# A Nanobody Interface on A-type ATP Synthase Subunit F

A single tyrosine gives this site its character: an aromatic ring on a charged helix, beside a strand rich in isoleucine. It belongs to subunit F of an A-type ATP synthase, and the binder set against it was a nanobody of 115 residues. Every structure and every outcome below was computed by a prediction model; none has been tested at the bench.

Target sequence: MRVALVADFDTAIGFKLAGLKEVYAVTDGRQAEEVINKLTKNAEIGIIIITESLANQIRQYIKEKLYERLIPIIVEIPDKKWAPTAMEFIKDIVKRTIGIELLIG

Starting nanobody: QVQLVESGGALVQPGGSLRLSCAASGFTGRIRTMRWYRQAPGKEREWVAGMYLNIGYISYEDSVKGRFTISRDDARNTVYLQMNSLKPEDTAVYYCNVLSYEHYWGQGTQVTVSS

## The starting interface

Residues are numbered sequentially along each chain, not by an antibody scheme. The tyrosine is target Tyr67. In the starting model, binder Arg32 (CDR1) and Tyr101 (CDR3) packed against it, and Tyr101 also covered target Lys63, which formed a salt bridge with binder Glu102. Binder Arg35 formed a salt bridge with target Glu52. In CDR2, binder Ile55 packed on target Val75 and Ile100, while Tyr57 packed on Phe89 and Asp92 and hydrogen-bonded to Asp92. Framework residue Trp47 packed on target Pro78 and Lys80.

## Tyr67 and the isoleucine strand

The first design carried R32S + I55W. Following these edits, the nanobody was predicted to bind the target far more weakly, and the working design stayed as it was. Arg32 had packed on target Tyr67 and Ile55 on Val75 and Ile100; the model placed neither replacement reliably. Tryptophan is much bulkier than isoleucine, which may have suited this site poorly, though the edits were not separated.

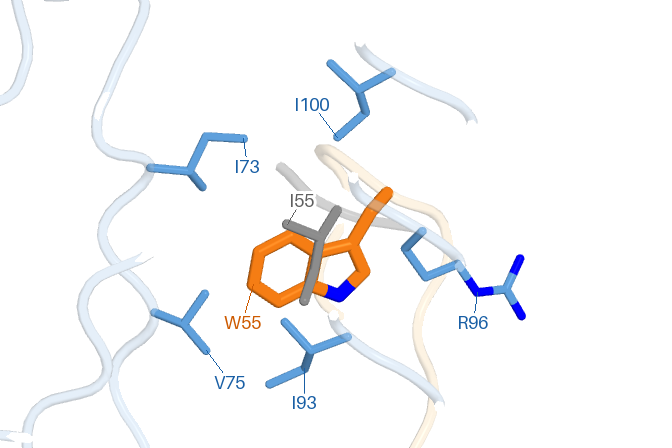
Close-up of I55W laid onto the earlier design's pose, with the old side chain in gray, the new one in orange and target residues, including Val75 and Ile100, in blue. These views use one predicted model apiece and draw its polar contacts as dashes; the text follows the consensus of the predictions, so the two can differ.

The next design looked at R32Q + L99R. The predicted call was a large reduction in binding, so the edits were dropped. Leu99, in CDR3, had only light contact with target Arg59, Tyr67 and Glu76. Its replacement put a positive charge near Arg59, a likely source of repulsion, but no dependable interface was modelled to show it.

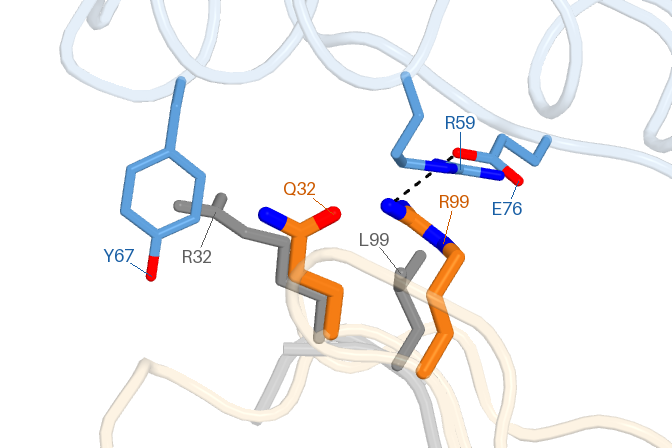
Close-up of L99R and R32Q, with target Arg59, Tyr67 and Glu76.

L99R returned with S100F. The status of this pair was a predicted affinity much diminished from that of the working design, which was kept. Ser100 had lightly touched target Tyr67. Phenylalanine is far larger than serine and may have crowded that spot, but with L99R also present the cause remained open, and the new contacts could not be read with confidence.

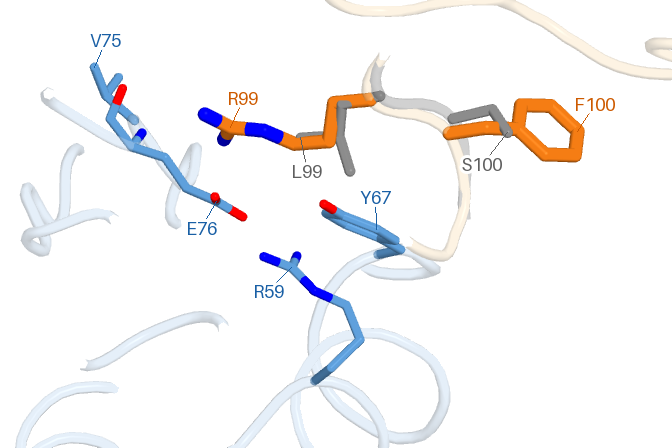
Close-up of L99R and S100F laid onto the earlier design's pose, with target Arg59, Tyr67, Val75 and Glu76.

R32Q was then joined to N54G. After these edits the binder was predicted to bind much more loosely, and the working design was unchanged. The side chain of Asn54 (CDR2) had hydrogen-bonded to the backbone of target Ile74. Glycine has no side chain to replace it, but R32Q had also removed the arginine from Tyr67, and the model settled on no firm arrangement for either.

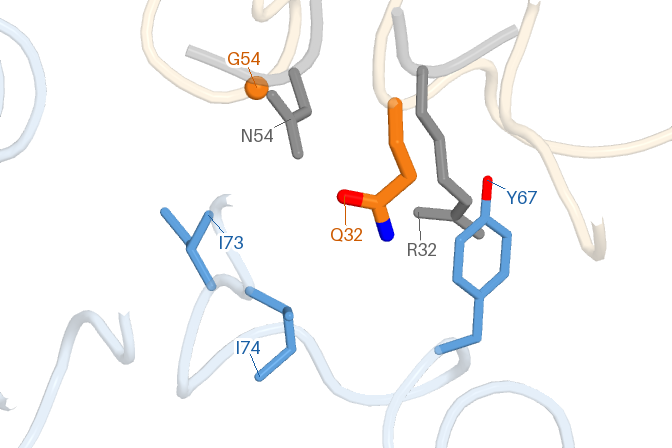
Close-up of N54G and R32Q, with target Tyr67, Ile73 and Ile74.

The following design made two CDR2 edits, I55S + Y57L. With them made, the binder was expected to bind the target far worse, and they were not kept. Serine offers little of isoleucine's greasy surface to target Val75 and Ile100, and leucine cannot hydrogen-bond to Asp92 as Tyr57 had. Either loss could have contributed; the modelled pose was too uncertain to tell.

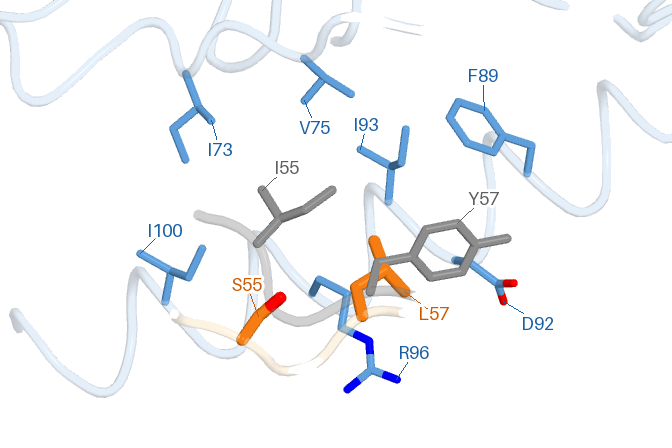
Close-up of I55S and Y57L laid onto the earlier design's pose, with target residues including Val75, Phe89, Asp92 and Ile100.

## The charged rim: Lys63, Lys80 and Asp92

N54E + Y101E brought two acids to the interface. This variant was predicted to bind more strongly, and it became the working design. Glu54 packed on target Ile73 but gave up the hydrogen bond to Ile74, which therefore seems not to have been essential. Glu101 left Tyr67 yet stayed against Lys63, where opposite charge may have helped. Elsewhere, binder Tyr57 reached Ile93 and Lys65 formed a salt bridge with target Glu88. The two edits' shares are unknown.

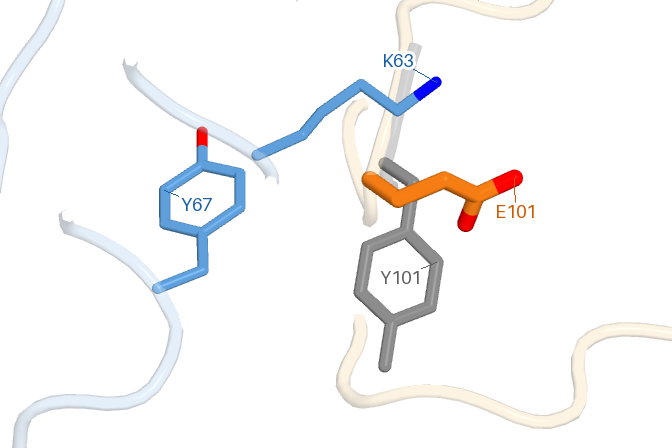
Close-up of Y101E, with target Lys63 and Tyr67.

On that background came I55E + Y57K. Following these edits, binding was predicted to be far weaker, and the working design stood. Ile55 now packed on target Ile73 and Arg96, and Tyr57 on Phe89, Asp92 and Ile93. Glutamate would have put a charge beside greasy isoleucines, an unfavorable exchange, although neither new side chain was confidently placed and Y57K may have mattered too.

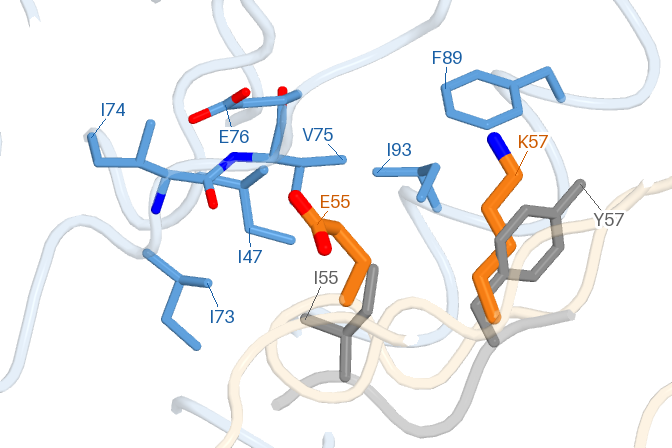
Close-up of Y57K and I55E laid onto the earlier design's pose, with target residues including Ile73, Val75, Phe89 and Ile93.

The next design looked at Y57T + S59D, again in CDR2. The predicted call was enhanced binding, and both edits were carried forward. Thr57 lost the tyrosine's packing but kept the hydrogen bond to target Asp92. Ser59 had made no steady contact, whereas Asp59 formed a salt bridge with Lys80, a natural match of opposite charges. Binder Ile55 also packed on Val75 and Ile93, and Tyr52 on Phe89.

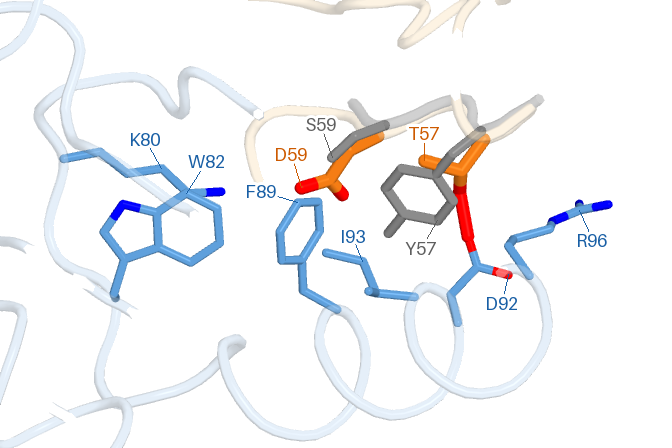
Close-up of Y57T and S59D, with target residues including Lys80, Phe89 and Asp92.

R30P + I55P placed a proline in each of CDR1 and CDR2. The status was a predicted affinity greatly diminished from the working design's, so that design remained. Arg30 had made no steady contact, while Ile55 packed on target Val75, Ile93 and Ile100. Proline restricts the backbone, which may have disturbed either loop; no trustworthy contacts emerged.

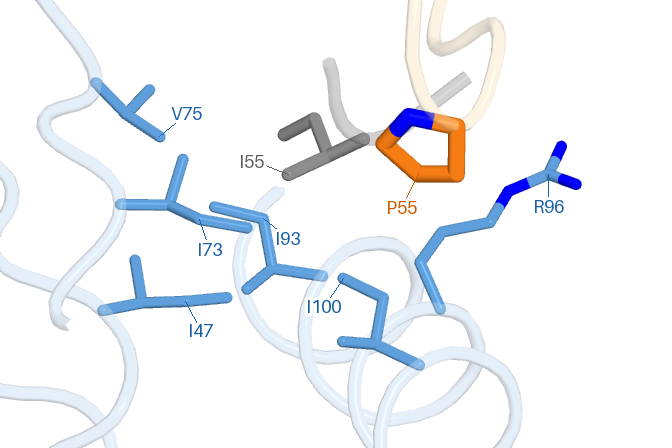
Close-up of I55P laid onto the earlier design's pose, with target residues including Ile73, Val75, Ile93 and Ile100.

R32K was paired with L99P. After these edits the binder was expected to bind much more loosely, and neither was kept. Lysine preserves the positive charge of Arg32, so charge alone may not be what Tyr67 requires. Yet Leu99 had by now packed on target Glu76, and its change to proline could equally have been responsible. The interface was again modelled without confidence.

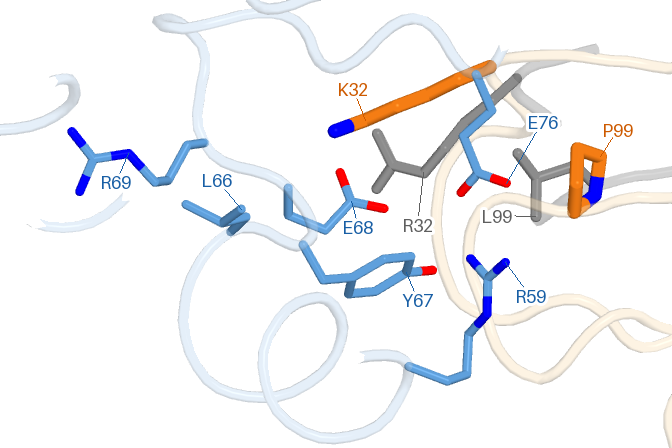
Close-up of R32K and L99P, with target residues including Arg59, Tyr67 and Glu76.

## Glu52, Phe89 and the residues facing them

R35H + E102A altered two salt-bridging positions. With these edits made, the binder was predicted to bind the target about equally well, and the working design was retained. His35 made only slight contact with target Glu52 and Glu76, and Ala102 with Arg59. The salt bridges to Glu52 and Lys63 disappeared, as did that between binder Asp59 and Lys80, while binder His103 packed on Glu52. The contacts do not explain why so much loss cost so little.

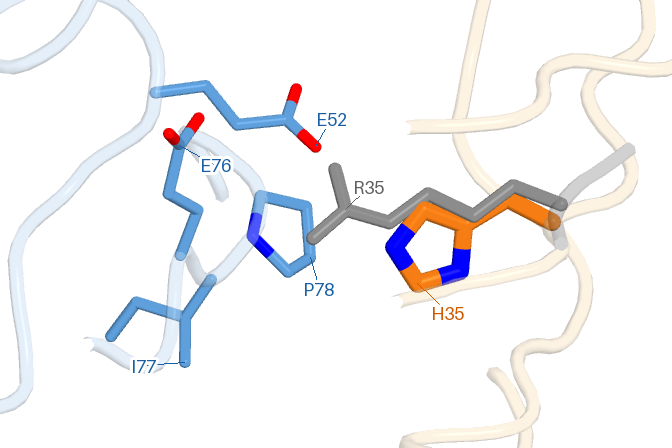
Close-up of R35H, with target Glu52, Glu76, Ile77 and Pro78.

R32Q came back with T57Y. This variant was predicted to bind much less strongly, and it was set aside. Here the interface could be read: Gln32 scarcely met target Tyr67, and binder Arg30 packed there instead. Tyr57 regained packing on Phe89 and Asp92 but not the hydrogen bond, and the salt bridge from binder Lys65 to Glu88 was lost. Gln32, lacking arginine's charge and length, may have been a poor substitute.

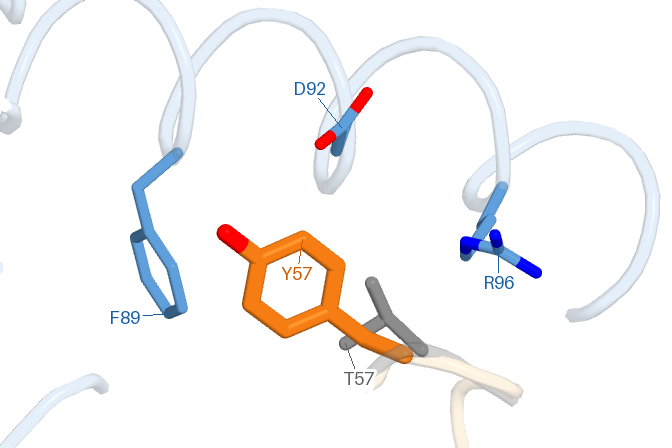
Close-up of T57Y, with target Phe89, Asp92 and Arg96.

The next design combined R35K + D59E. Following these edits, the nanobody was predicted to bind the target more strongly, and it became the working design. Lys35 kept both the salt bridge with target Glu52 and the side-chain hydrogen bond to the backbone of Glu76. Glu59 exchanged the salt bridge with Lys80 for packing on Phe89 and Asp92, despite a like charge close to Asp92. Binder Tyr52 gained a hydrogen bond to the backbone of Glu76, while Thr57 lost its bond to Asp92. The longer reach of Glu59 may have helped, but the contacts do not settle it.

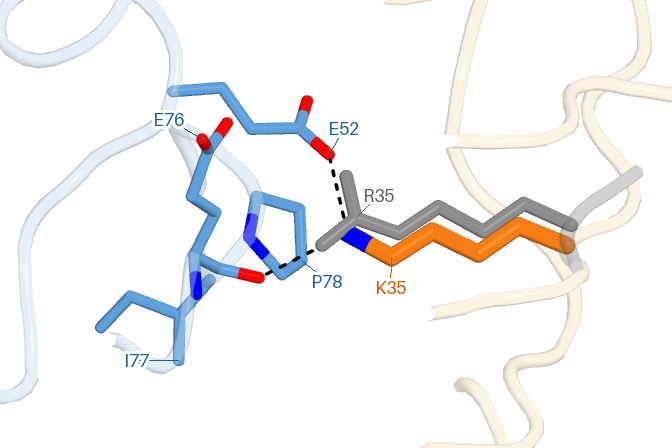
Close-up of R35K, with target Glu52, Glu76, Ile77 and Pro78.

## Ser100 and its neighbours

K35R + S100Y was looked at next. The predicted call was a large reduction in binding, and the working design was kept. Arg35 made the same contacts as Lys35. Tyr100 met target Tyr67 no more firmly than serine had, and binder Tyr52 lost its hydrogen bond to Glu76. Those changes look too small to explain the drop, though the bulk of Tyr100 is a plausible contributor.

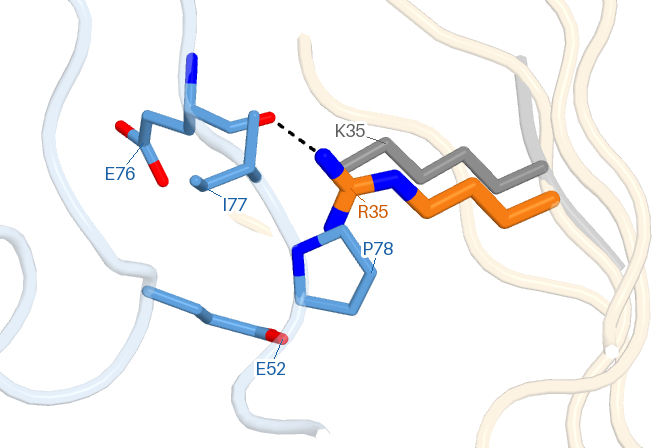
Close-up of K35R, with target Glu52, Glu76, Ile77 and Pro78.

S100Y was also combined with G56D. The status was a predicted affinity plainly diminished from the working design's, and the edits were not adopted. The backbone of residue 56 kept its hydrogen bond to target Arg96, and Asp56 added a salt bridge to it. That gain did not rescue the design, and Tyr100 again offered only faint contact with Tyr67. The contacts alone do not account for the loss.

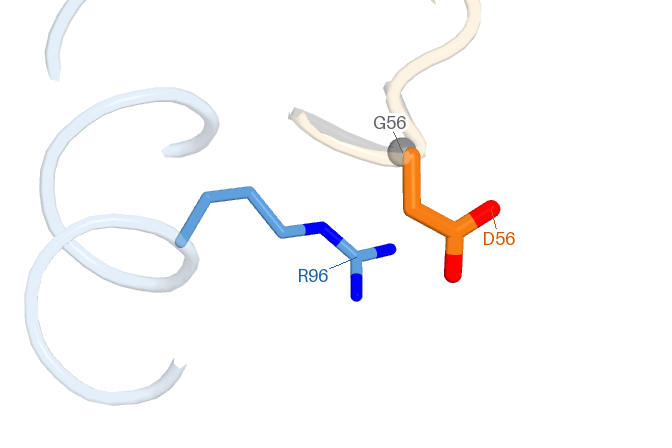
Close-up of G56D, with target Arg96.

E59D + S100Y shortened the acid at position 59. After these edits the binder was predicted to bind much more loosely, and the working design stood. Asp59 still packed on target Phe89 but no longer on Asp92, and binder Thr57 regained its hydrogen bond to Asp92. Binder Ile55 reached Ile100, while Tyr52 lost its bond to Glu76. The shorter acid may have fitted less well, but S100Y was present here too.

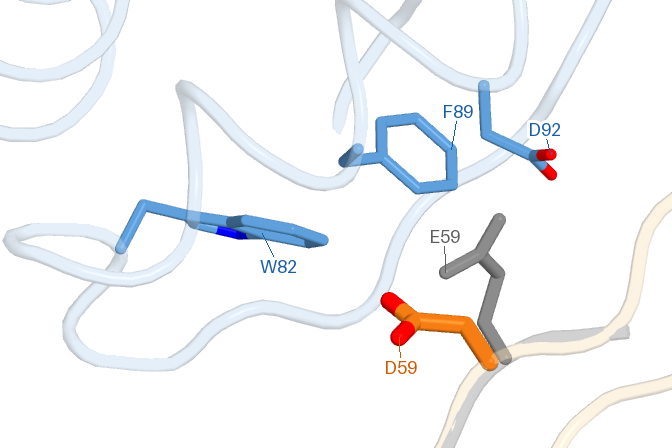
Close-up of E59D, with target Trp82, Phe89 and Asp92.

## What this target wants from a binder

The design predicted to be best overall was the one that introduced R35K + D59E. It differs from the start by R35K, N54E, Y57T, S59E and Y101E, and its predicted improvement over the start is large.

Final nanobody: QVQLVESGGALVQPGGSLRLSCAASGFTGRIRTMKWYRQAPGKEREWVAGMYLEIGTIEYEDSVKGRFTISRDDARNTVYLQMNSLKPEDTAVYYCNVLSEEHYWGQGTQVTVSS

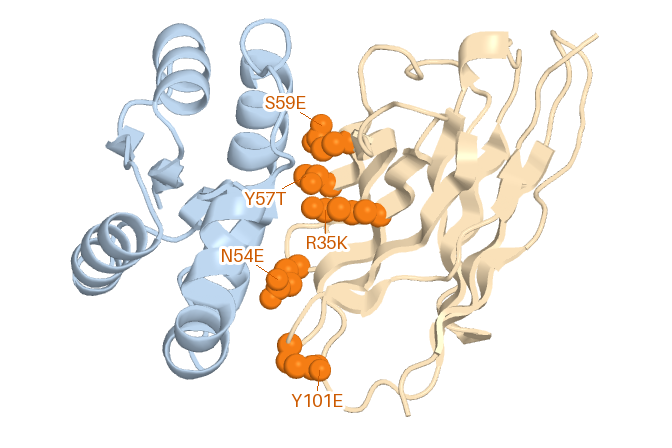
The whole final complex, with the target in pale blue, the binder in pale orange and the side chains that differ from the start as orange spheres.

The predictions favor a binder that keeps arginine at position 32 against target Tyr67: serine, glutamine and lysine all accompanied large predicted losses, though always with a second edit. They favor isoleucine at 55, among target Ile73, Val75 and Ile93; tryptophan, serine, glutamate and proline were all predicted to fare badly there, again in pairs. Leucine at 99 looks worth keeping, since arginine and proline both coincided with large predicted losses.

Around this greasy center, charge matters. A basic residue at 35 can pair with target Glu52, and lysine serves in the best design, although histidine was tolerated alongside E102A. Acids at 54 and 101 arrived together in a design predicted to improve, the latter against Lys63. Threonine at 57 and an acid at 59 also arrived together, with glutamate now at 59 beside Phe89. In the final model, binder Glu61 forms the salt bridge with Lys80.

The main caution concerns position 100, where phenylalanine or tyrosine appeared only in designs predicted to be weaker. Small serine is the safer choice there, though no edit at that position was tried alone. Nor should a new salt bridge be taken as proof of gain: the one to Arg96 came with a predicted loss.